Side-chain changes in a nanobody against dipteran thioredoxin

The target was thioredoxin from Diptera: MVYTVTSKSDFDQQLENAGDKLVVVDFFATWCGPCKMIAPRLQELSNEYADKIVVIKVDVDECEDVAMEYNISSMPTFLFIKKKQELEKFAGANAEKLLATIQKHA

The starting nanobody, numbered sequentially along its chain, was: QLQLVESGGGLVQAGGSLRLSCTASGSSIMMGWFRQGPGKEREFVAVILVSSGSTYYVDSVKGRFTISRDNAKNTLYLQMNSLKSEDTAVYYCAAVGPRSKEPFEYWGKGTRVTVSS

Predicted starting complex, target first:
Amino acid sequence: MVYTVTSKSDFDQQLENAGDKLVVVDFFATWCGPCKMIAPRLQELSNEYADKIVVIKVDVDECEDVAMEYNISSMPTFLFIKKKQELEKFAGANAEKLLATIQKHA
Amino acid sequence: QLQLVESGGGLVQAGGSLRLSCTASGSSIMMGWFRQGPGKEREFVAVILVSSGSTYYVDSVKGRFTISRDNAKNTLYLQMNSLKSEDTAVYYCAAVGPRSKEPFEYWGKGTRVTVSS
Repeated sequence: MVYTVTSKSDFDQQLENAGDKLVVVDFFATWCGPCKMIAPRLQELSNEYADKIVVIKVDVDECEDVAMEYNISSMPTFLFIKKKQELEKFAGANAEKLLATIQKHA
Repeated sequence: QLQLVESGGGLVQAGGSLRLSCTASGSSIMMGWFRQGPGKEREFVAVILVSSGSTYYVDSVKGRFTISRDNAKNTLYLQMNSLKSEDTAVYYCAAVGPRSKEPFEYWGKGTRVTVSS
């Protein structure tokens, strides 16, 4: 299941709720074409790795404070967190890298 | 009605630079640059949130393009460095009005940028 957070408080709660699972954070905006192009692949991976990952989306227009906290400046950006610790961050709609990074840390 | 007028397009050699300008006739909460290359759909290039100054770029221009805004002159800029042939496009200024229900409701007529190899 892919969940879109509504606030920084919600974002922090999702990190807490994830337990030992890998949290994959997709920073996006509705006006970002590449963000839309990779979304179906992210949904597939969320389903395939449901036992091991939690996928959350952050709309930078709605949750600017979260985007600022992680220094997001290009889109899409994917952030990988486990036990509240940042493991990796990369930008761009690269489906192969997205899969490889999930496999590395899940 | 918010009106947007672009300028600064032209012909430039690969590796060169151009600076685009866009003057807005009124207030906006977000402004940006989009582009449409030959045979392609219009794509996002860079956006700036007016109140915070936060900026966002499509990955392919990161580090080469810089969006900025002069709030006093209500003018948006795009500094384009290290230009590549793939940057050839018509560049559009776009804005979200203070009460817009749709993202980027207002658009300029565009300014053509041609990057020759």

All structures and binding outcomes here were computed, not measured.

Step 1 made the binder changes Val47→Tyr and Pro103→Glu, and the variant ranked far lower than the starting design, which remained the template for further changes. Val47 had rested against target Trp31, while Pro103 only grazed target Thr30. The variant could not be placed reliably on the target. Tyrosine may have been too bulky beside Trp31, but neither change was tested alone.

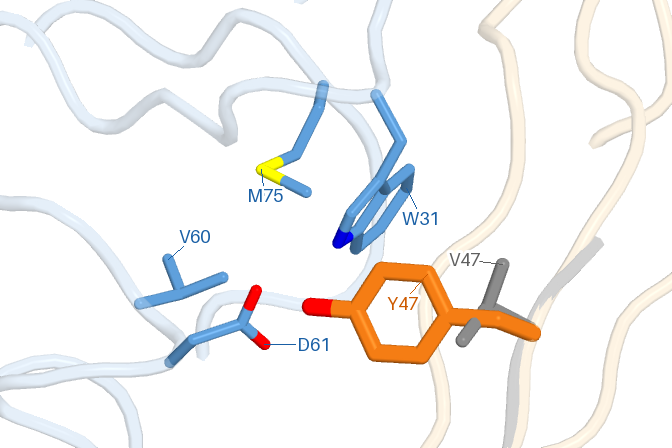
Val47→Tyr laid onto the earlier pose, with the old side chain gray, the new one orange, and target Trp31, Val60, Asp61 and Met75 blue. Throughout, dashed lines are the polar contacts of just the one model drawn; the text goes by what most predictions agree on, which may be fewer bonds.

In step 2, Tyr56→Phe was predicted to improve binding and was carried forward. The ring kept its contacts with target Trp31, Val60, Ile72, Ser73 and Met75 and also reached Ala67. This patch is largely nonpolar, and the tyrosine hydroxyl had made no hydrogen bond to it, so removing the hydroxyl probably spared the cost of burying a polar group.

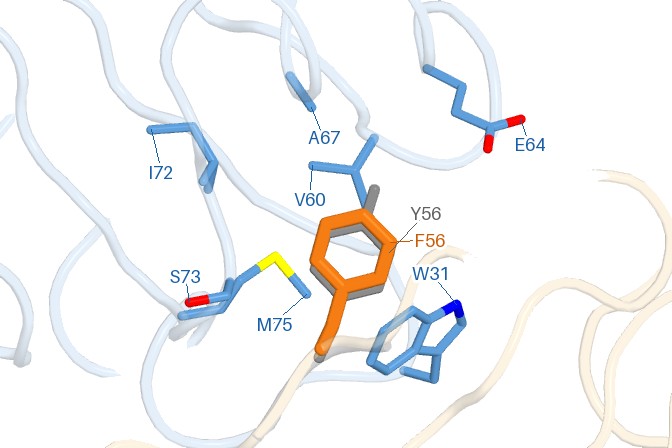
Tyr56→Phe among target Trp31, Val60, Ala67, Ile72, Ser73 and Met75.

Step 3 paired Met30→Lys with Phe56→Trp and scored about level with the template, which was retained. Methionine's packing against target Trp31 and Asp61 gave way to a salt bridge from lysine to Asp61, and tryptophan touched the same residues as phenylalanine. Both changes may have been neutral, or one may have offset the other.

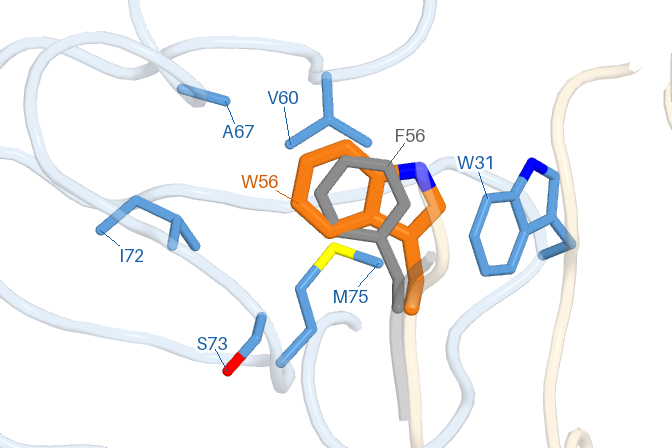
Phe56→Trp beside target Trp31, Val60, Ile72 and Met75.

Ser52→Asn and Phe104→Val, in step 4, made the nanobody far less likely to bind, by the model. In the template, Ser52 hydrogen-bonded to target Glu64 and Phe104 lay against target Trp31. The variant had no dependable pose to inspect, though a short valine would plausibly cover less of the tryptophan than a phenyl ring did.

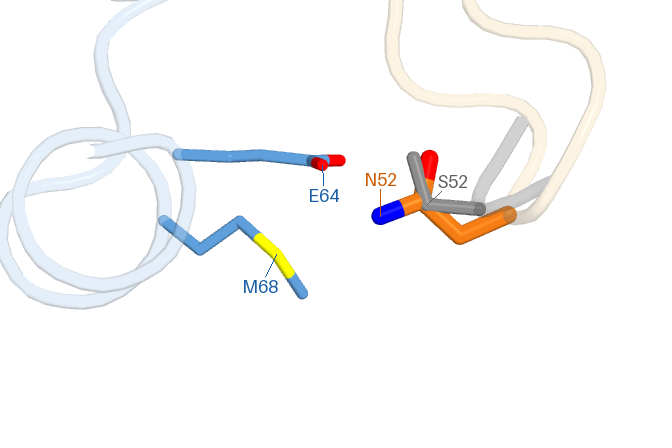
Ser52→Asn laid onto the earlier pose, near target Glu64 and Met68.

Step 5 combined Leu49→Pro with Phe104→Leu, and the predicted effect was strongly negative. The original residues had touched target Glu64 and Trp31, respectively, but the variant's placement was too uncertain to assign contacts. Proline could have distorted the binder's backbone, and leucine could have been a poor substitute for an aromatic ring.

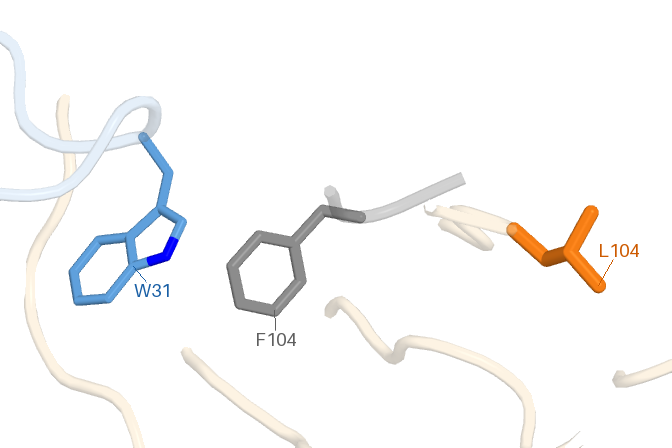
Phe104→Leu laid onto the earlier pose, beside target Trp31.

With Met30→Arg and Thr55→Lys, step 6 scored above the template and replaced it. Arginine traded methionine's packing on target Trp31 and Asp61 for a salt bridge to Asp61. Binder position 55 stayed peripheral, brushing target Ile72 and Ser73 before and only Ser73 afterward. The charge pair was a plausible source of the gain, although the two changes were not separated.

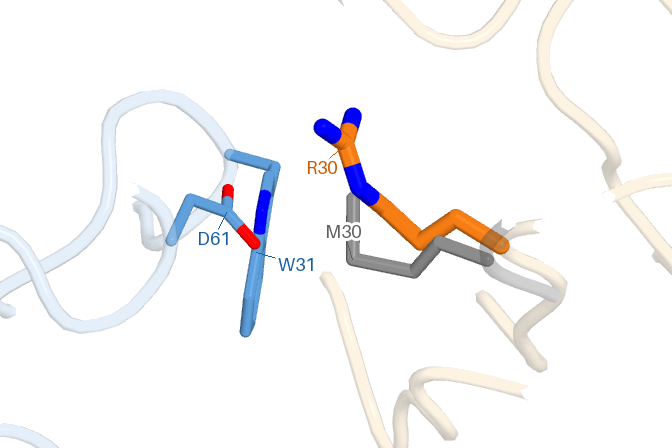
Met30→Arg with target Trp31 and Asp61.

Step 7 changed only Val47→Ile and ranked far lower. Both side chains leaned on target Trp31, so the contacts did not explain the drop. Isoleucine is just one carbon larger, which suggested a tight space at this position, consistent with the result for tyrosine in step 1.

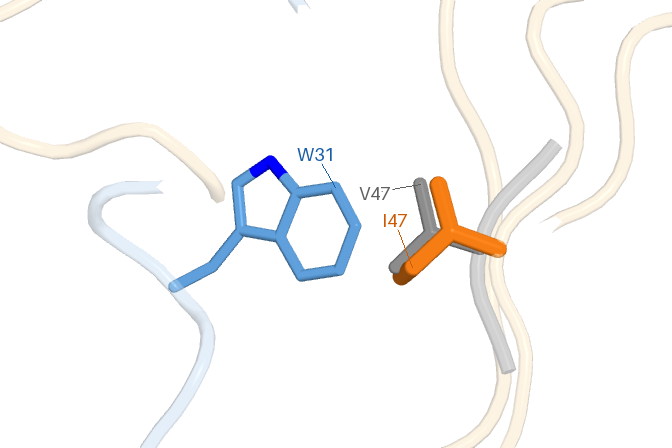
Val47→Ile next to target Trp31.

In step 8, Leu49→Tyr and Phe56→His were predicted to impair binding severely. Tyr49 kept the contact with target Glu64 and added a hydrogen bond to Asp61. His56 hydrogen-bonded to the backbone of target Ile72 and touched Ile72 and Met75, but lost Trp31, Val60 and Ser73. Elsewhere, binder Phe34 met target Trp31 and binder Ser52 met target Met68. The new contacts apparently could not make up for a smaller, more polar ring on the nonpolar patch, though Tyr49 may have carried its own cost.

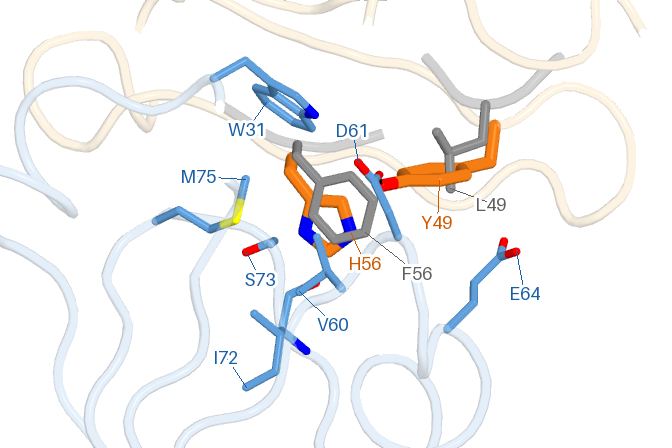
Phe56→His and Leu49→Tyr with target Trp31, Asp61, Glu64, Ile72 and Met75.

Step 9, Ser54→Gly with Phe56→Leu, scored below the template. Glycine gave up serine's hydrogen bond to target Glu64, while leucine held target Val60, Ile72, Ser73 and Met75 but no longer reached Trp31. Binder Phe34 picked up a contact with that tryptophan, and binder Val50 and Ser51 formed backbone hydrogen bonds to Glu64. Leucine may have been only a partial stand-in for the flat ring.

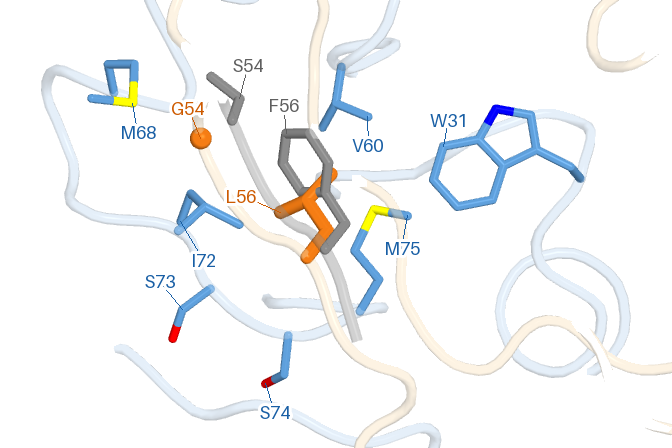
Phe56→Leu and Ser54→Gly with target Trp31, Val60, Met68, Ile72 and Met75.

For Ser54→Met and Phe56→Thr in step 10, the predicted effect was negative and large. Methionine exchanged the hydrogen bond to target Glu64 for packing against Val60, Ala67 and Met68. Threonine retained only target Trp31 and Met75, suggesting that added nonpolar contact nearby could not replace a well-filled position 56.

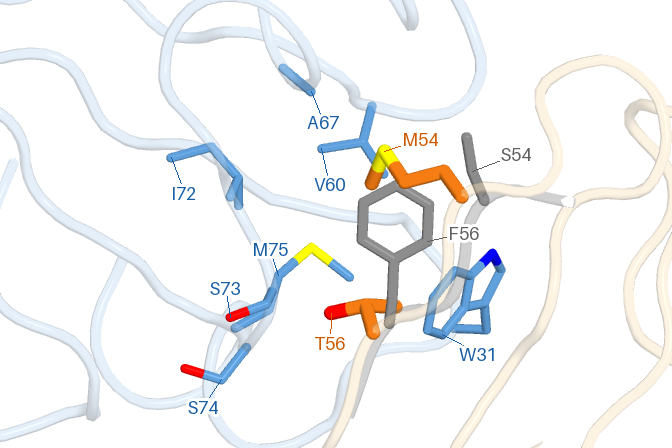
Phe56→Thr and Ser54→Met with target Trp31, Val60, Ala67, Ile72 and Met75.

Step 11 introduced Leu49→Ile and Ser52→Asn, and the variant ranked lower. Leucine had sat against target Glu64, whereas isoleucine only skimmed Asp61 and Glu64. Asparagine preserved the hydrogen bond to Glu64 and added contact with target Met68. Looser packing at binder position 49 was one possible cause, but the asparagine could not be ruled out.

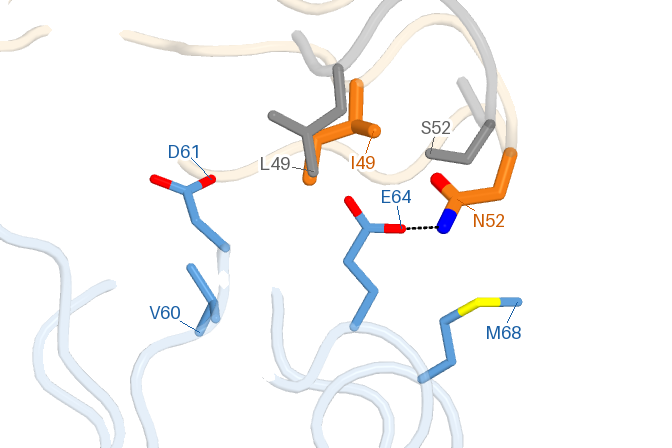
Leu49→Ile and Ser52→Asn near target Val60, Asp61, Glu64 and Met68.

Arg30→Lys and Ser52→Asp followed in step 12, leaving the design much less likely to bind, by the model. Lysine maintained the salt bridge to target Asp61. Aspartate touched target Met68 but put a negative charge close to Glu64, where serine had offered a hydrogen bond. Repulsion between the carboxylates seemed the likelier explanation, although lysine may not have fully matched arginine.

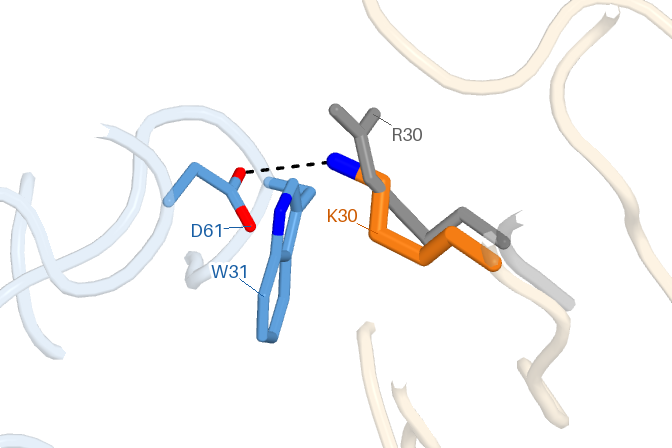
Arg30→Lys with target Trp31 and Asp61.

In step 13, Ser54→Ala left the ranking essentially unchanged and was not adopted. The hydrogen bond to target Glu64 disappeared, and alanine made no lasting contact in its place. That bond therefore seemed to contribute little in this template, perhaps because water could satisfy the glutamate equally well.

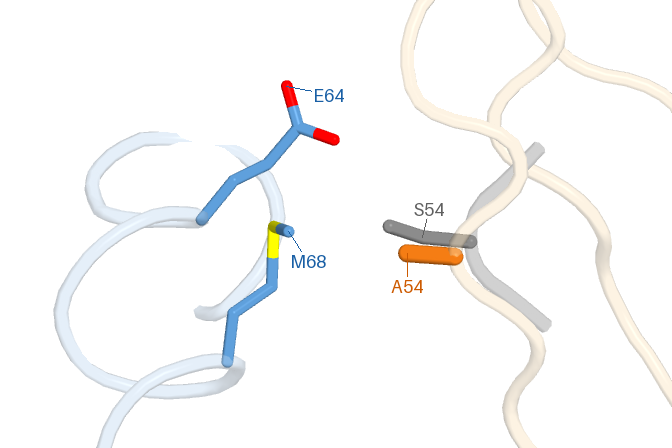
Ser54→Ala near target Glu64 and Met68.

Step 14 tried Glu102→Ser, with a roughly neutral predicted effect, and the template stood. Neither residue was in steady contact with the target. Binder Lys101 gained a contact with target Glu62 and binder Phe44 lost one with target Met75, with no evident net consequence.

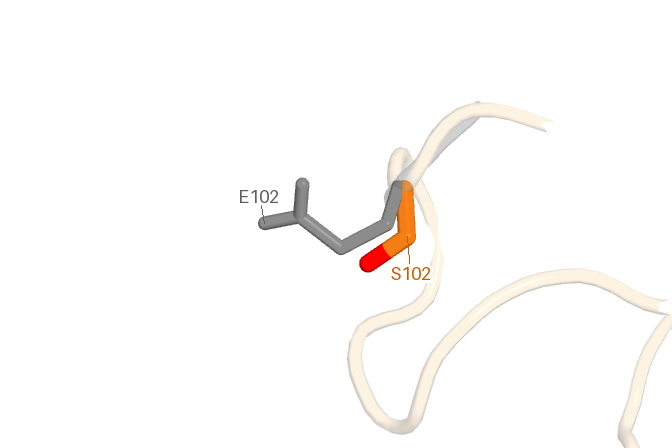
Glu102→Ser, with no target residue close enough to be drawn.

Phe104→Trp, in step 15, was predicted to impair binding. The larger ring still lay against target Trp31, but binder Phe56 lost its own contact with that residue. The extra bulk may have disturbed the way several binder side chains shared the target's tryptophan.

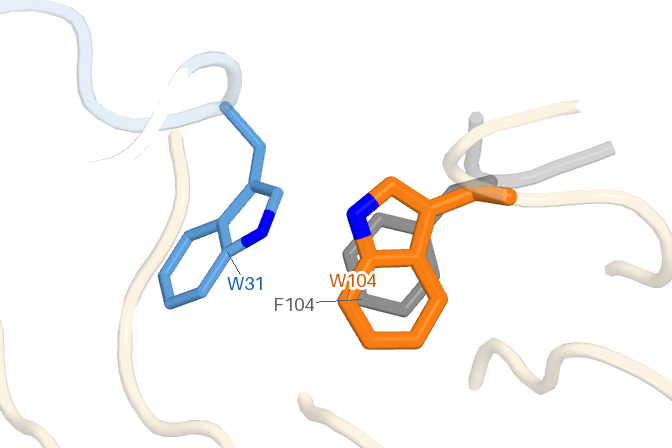
Phe104→Trp beside target Trp31.

Step 16 joined Ser51→Gly with Ser52→His, ranked higher and became the template. Binder position 51 had no steady target contact before or after. Histidine replaced serine's hydrogen bond to target Glu64 with packing against Glu64 and Met68, and binder Ser54 gained a backbone hydrogen bond to Glu64. The ring may have covered this helix better, while glycine may have let the loop adjust, so the gain could be credited only to the pair.

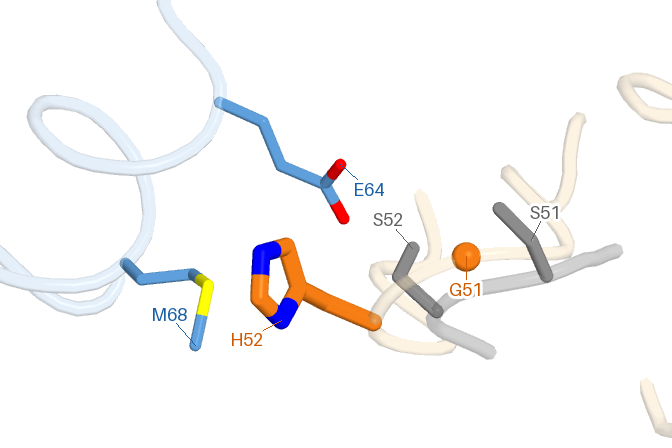
Ser52→His and Ser51→Gly near target Glu64 and Met68.

In step 17, Phe56→Tyr scored below the template. Tyrosine touched the same target residues as phenylalanine, including Ala67, but binder Phe44 lost target Met75 and binder Lys62 lost target Ser74. This agreed with step 2 and pointed to a poorly accommodated hydroxyl, more than the Ala67 contact, as the difference between the rings.

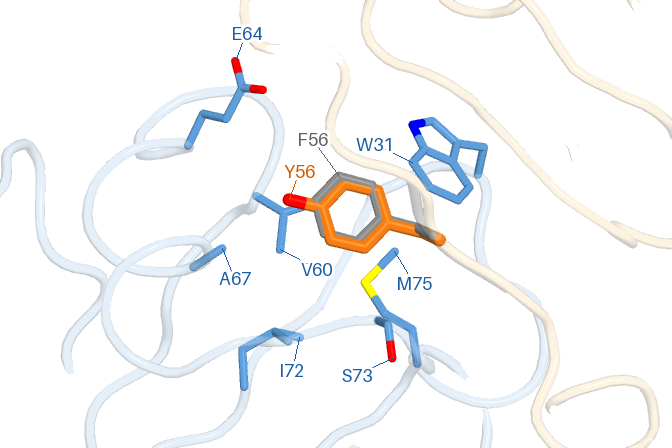
Phe56→Tyr among target Trp31, Val60, Glu64, Ala67, Ile72 and Met75.

Step 18 coupled Phe56→Tyr with Lys101→Asp, and the predicted effect was negative. The ring's partners were unchanged, and binder position 101 made no steady contact with either charge. Binder Pro103 gained a contact with target Trp31, while binder Lys62 again lost target Ser74. The charge reversal evidently did not offset the tyrosine.

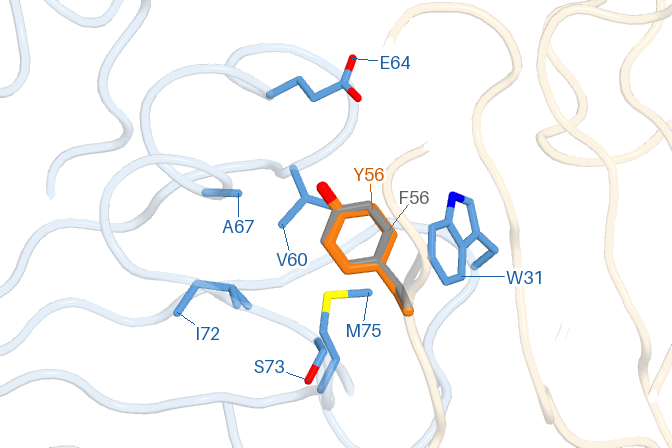
Phe56→Tyr with target Trp31, Val60, Ala67, Ile72, Ser73 and Met75.

Step 19 made the single change Phe56→Thr and ranked far lower. Phenylalanine had spanned target Trp31, Val60, Ala67, Ile72, Ser73 and Met75, and with threonine no reliable pose emerged. A small polar side chain probably left too much of the patch uncovered, which could also account for step 10.

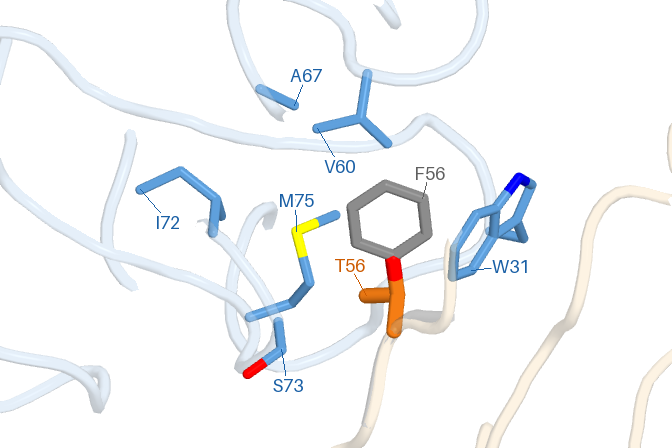
Phe56→Thr laid onto the earlier pose, among target Trp31, Val60, Ile72 and Met75.

The best design overall came from step 16 and ranked far higher than the start. It carried Met30→Arg, Ser51→Gly, Ser52→His, Thr55→Lys and Tyr56→Phe, and its interface was predicted with confidence.

Its sequence was: QLQLVESGGGLVQAGGSLRLSCTASGSSIRMGWFRQGPGKEREFVAVILVGHGSKFYVDSVKGRFTISRDNAKNTLYLQMNSLKSEDTAVYYCAAVGPRSKEPFEYWGKGTRVTVSS

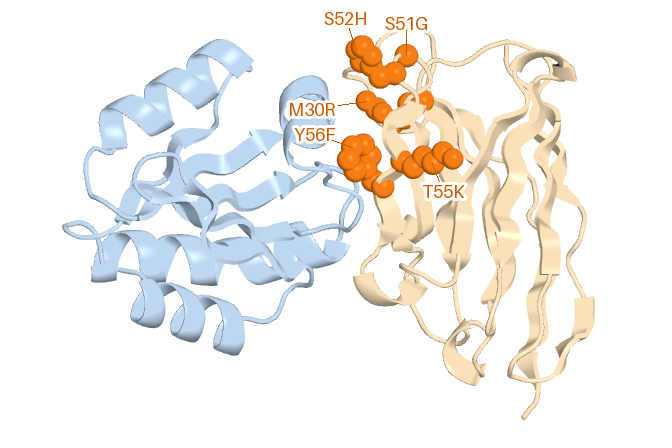
The whole final complex, with the target pale blue, the binder pale orange and the side chains that differ from the start as orange spheres.

Above all, the predictions favored closely fitted nonpolar side chains around target Trp31 and the adjoining patch of Val60, Ala67, Ile72 and Met75. Phenylalanine suited binder position 56, where tryptophan kept level in a paired change. Valine was preferred at binder position 47 and phenylalanine at 104. Binder Phe44 against target Trp31, Cys32 and Met75, the backbone hydrogen bonds from binder Tyr57 to target Ser73 and Met75, and binder Asp59 and Lys62 at target Ser74 also formed part of the modelled interface, but those positions were never varied.

Beside that core, the predictions favored designs that complemented the target's acidic residues. The best had Arg30 paired with target Asp61, Leu49 against target Glu64, and His52 across target Glu64 and Met68, with the caveat that Arg30 arrived with Lys55 and His52 with Gly51. Binder positions 54 and 102 tolerated alanine and serine, respectively. The model disfavored a hydroxyl or a smaller side chain at 56, extra bulk at 47 or 104, and, on the evidence of paired changes, loss of the ring at 104 or a negative charge at 52. Added hydrogen bonds did not rescue variants that gave up packing in the nonpolar core.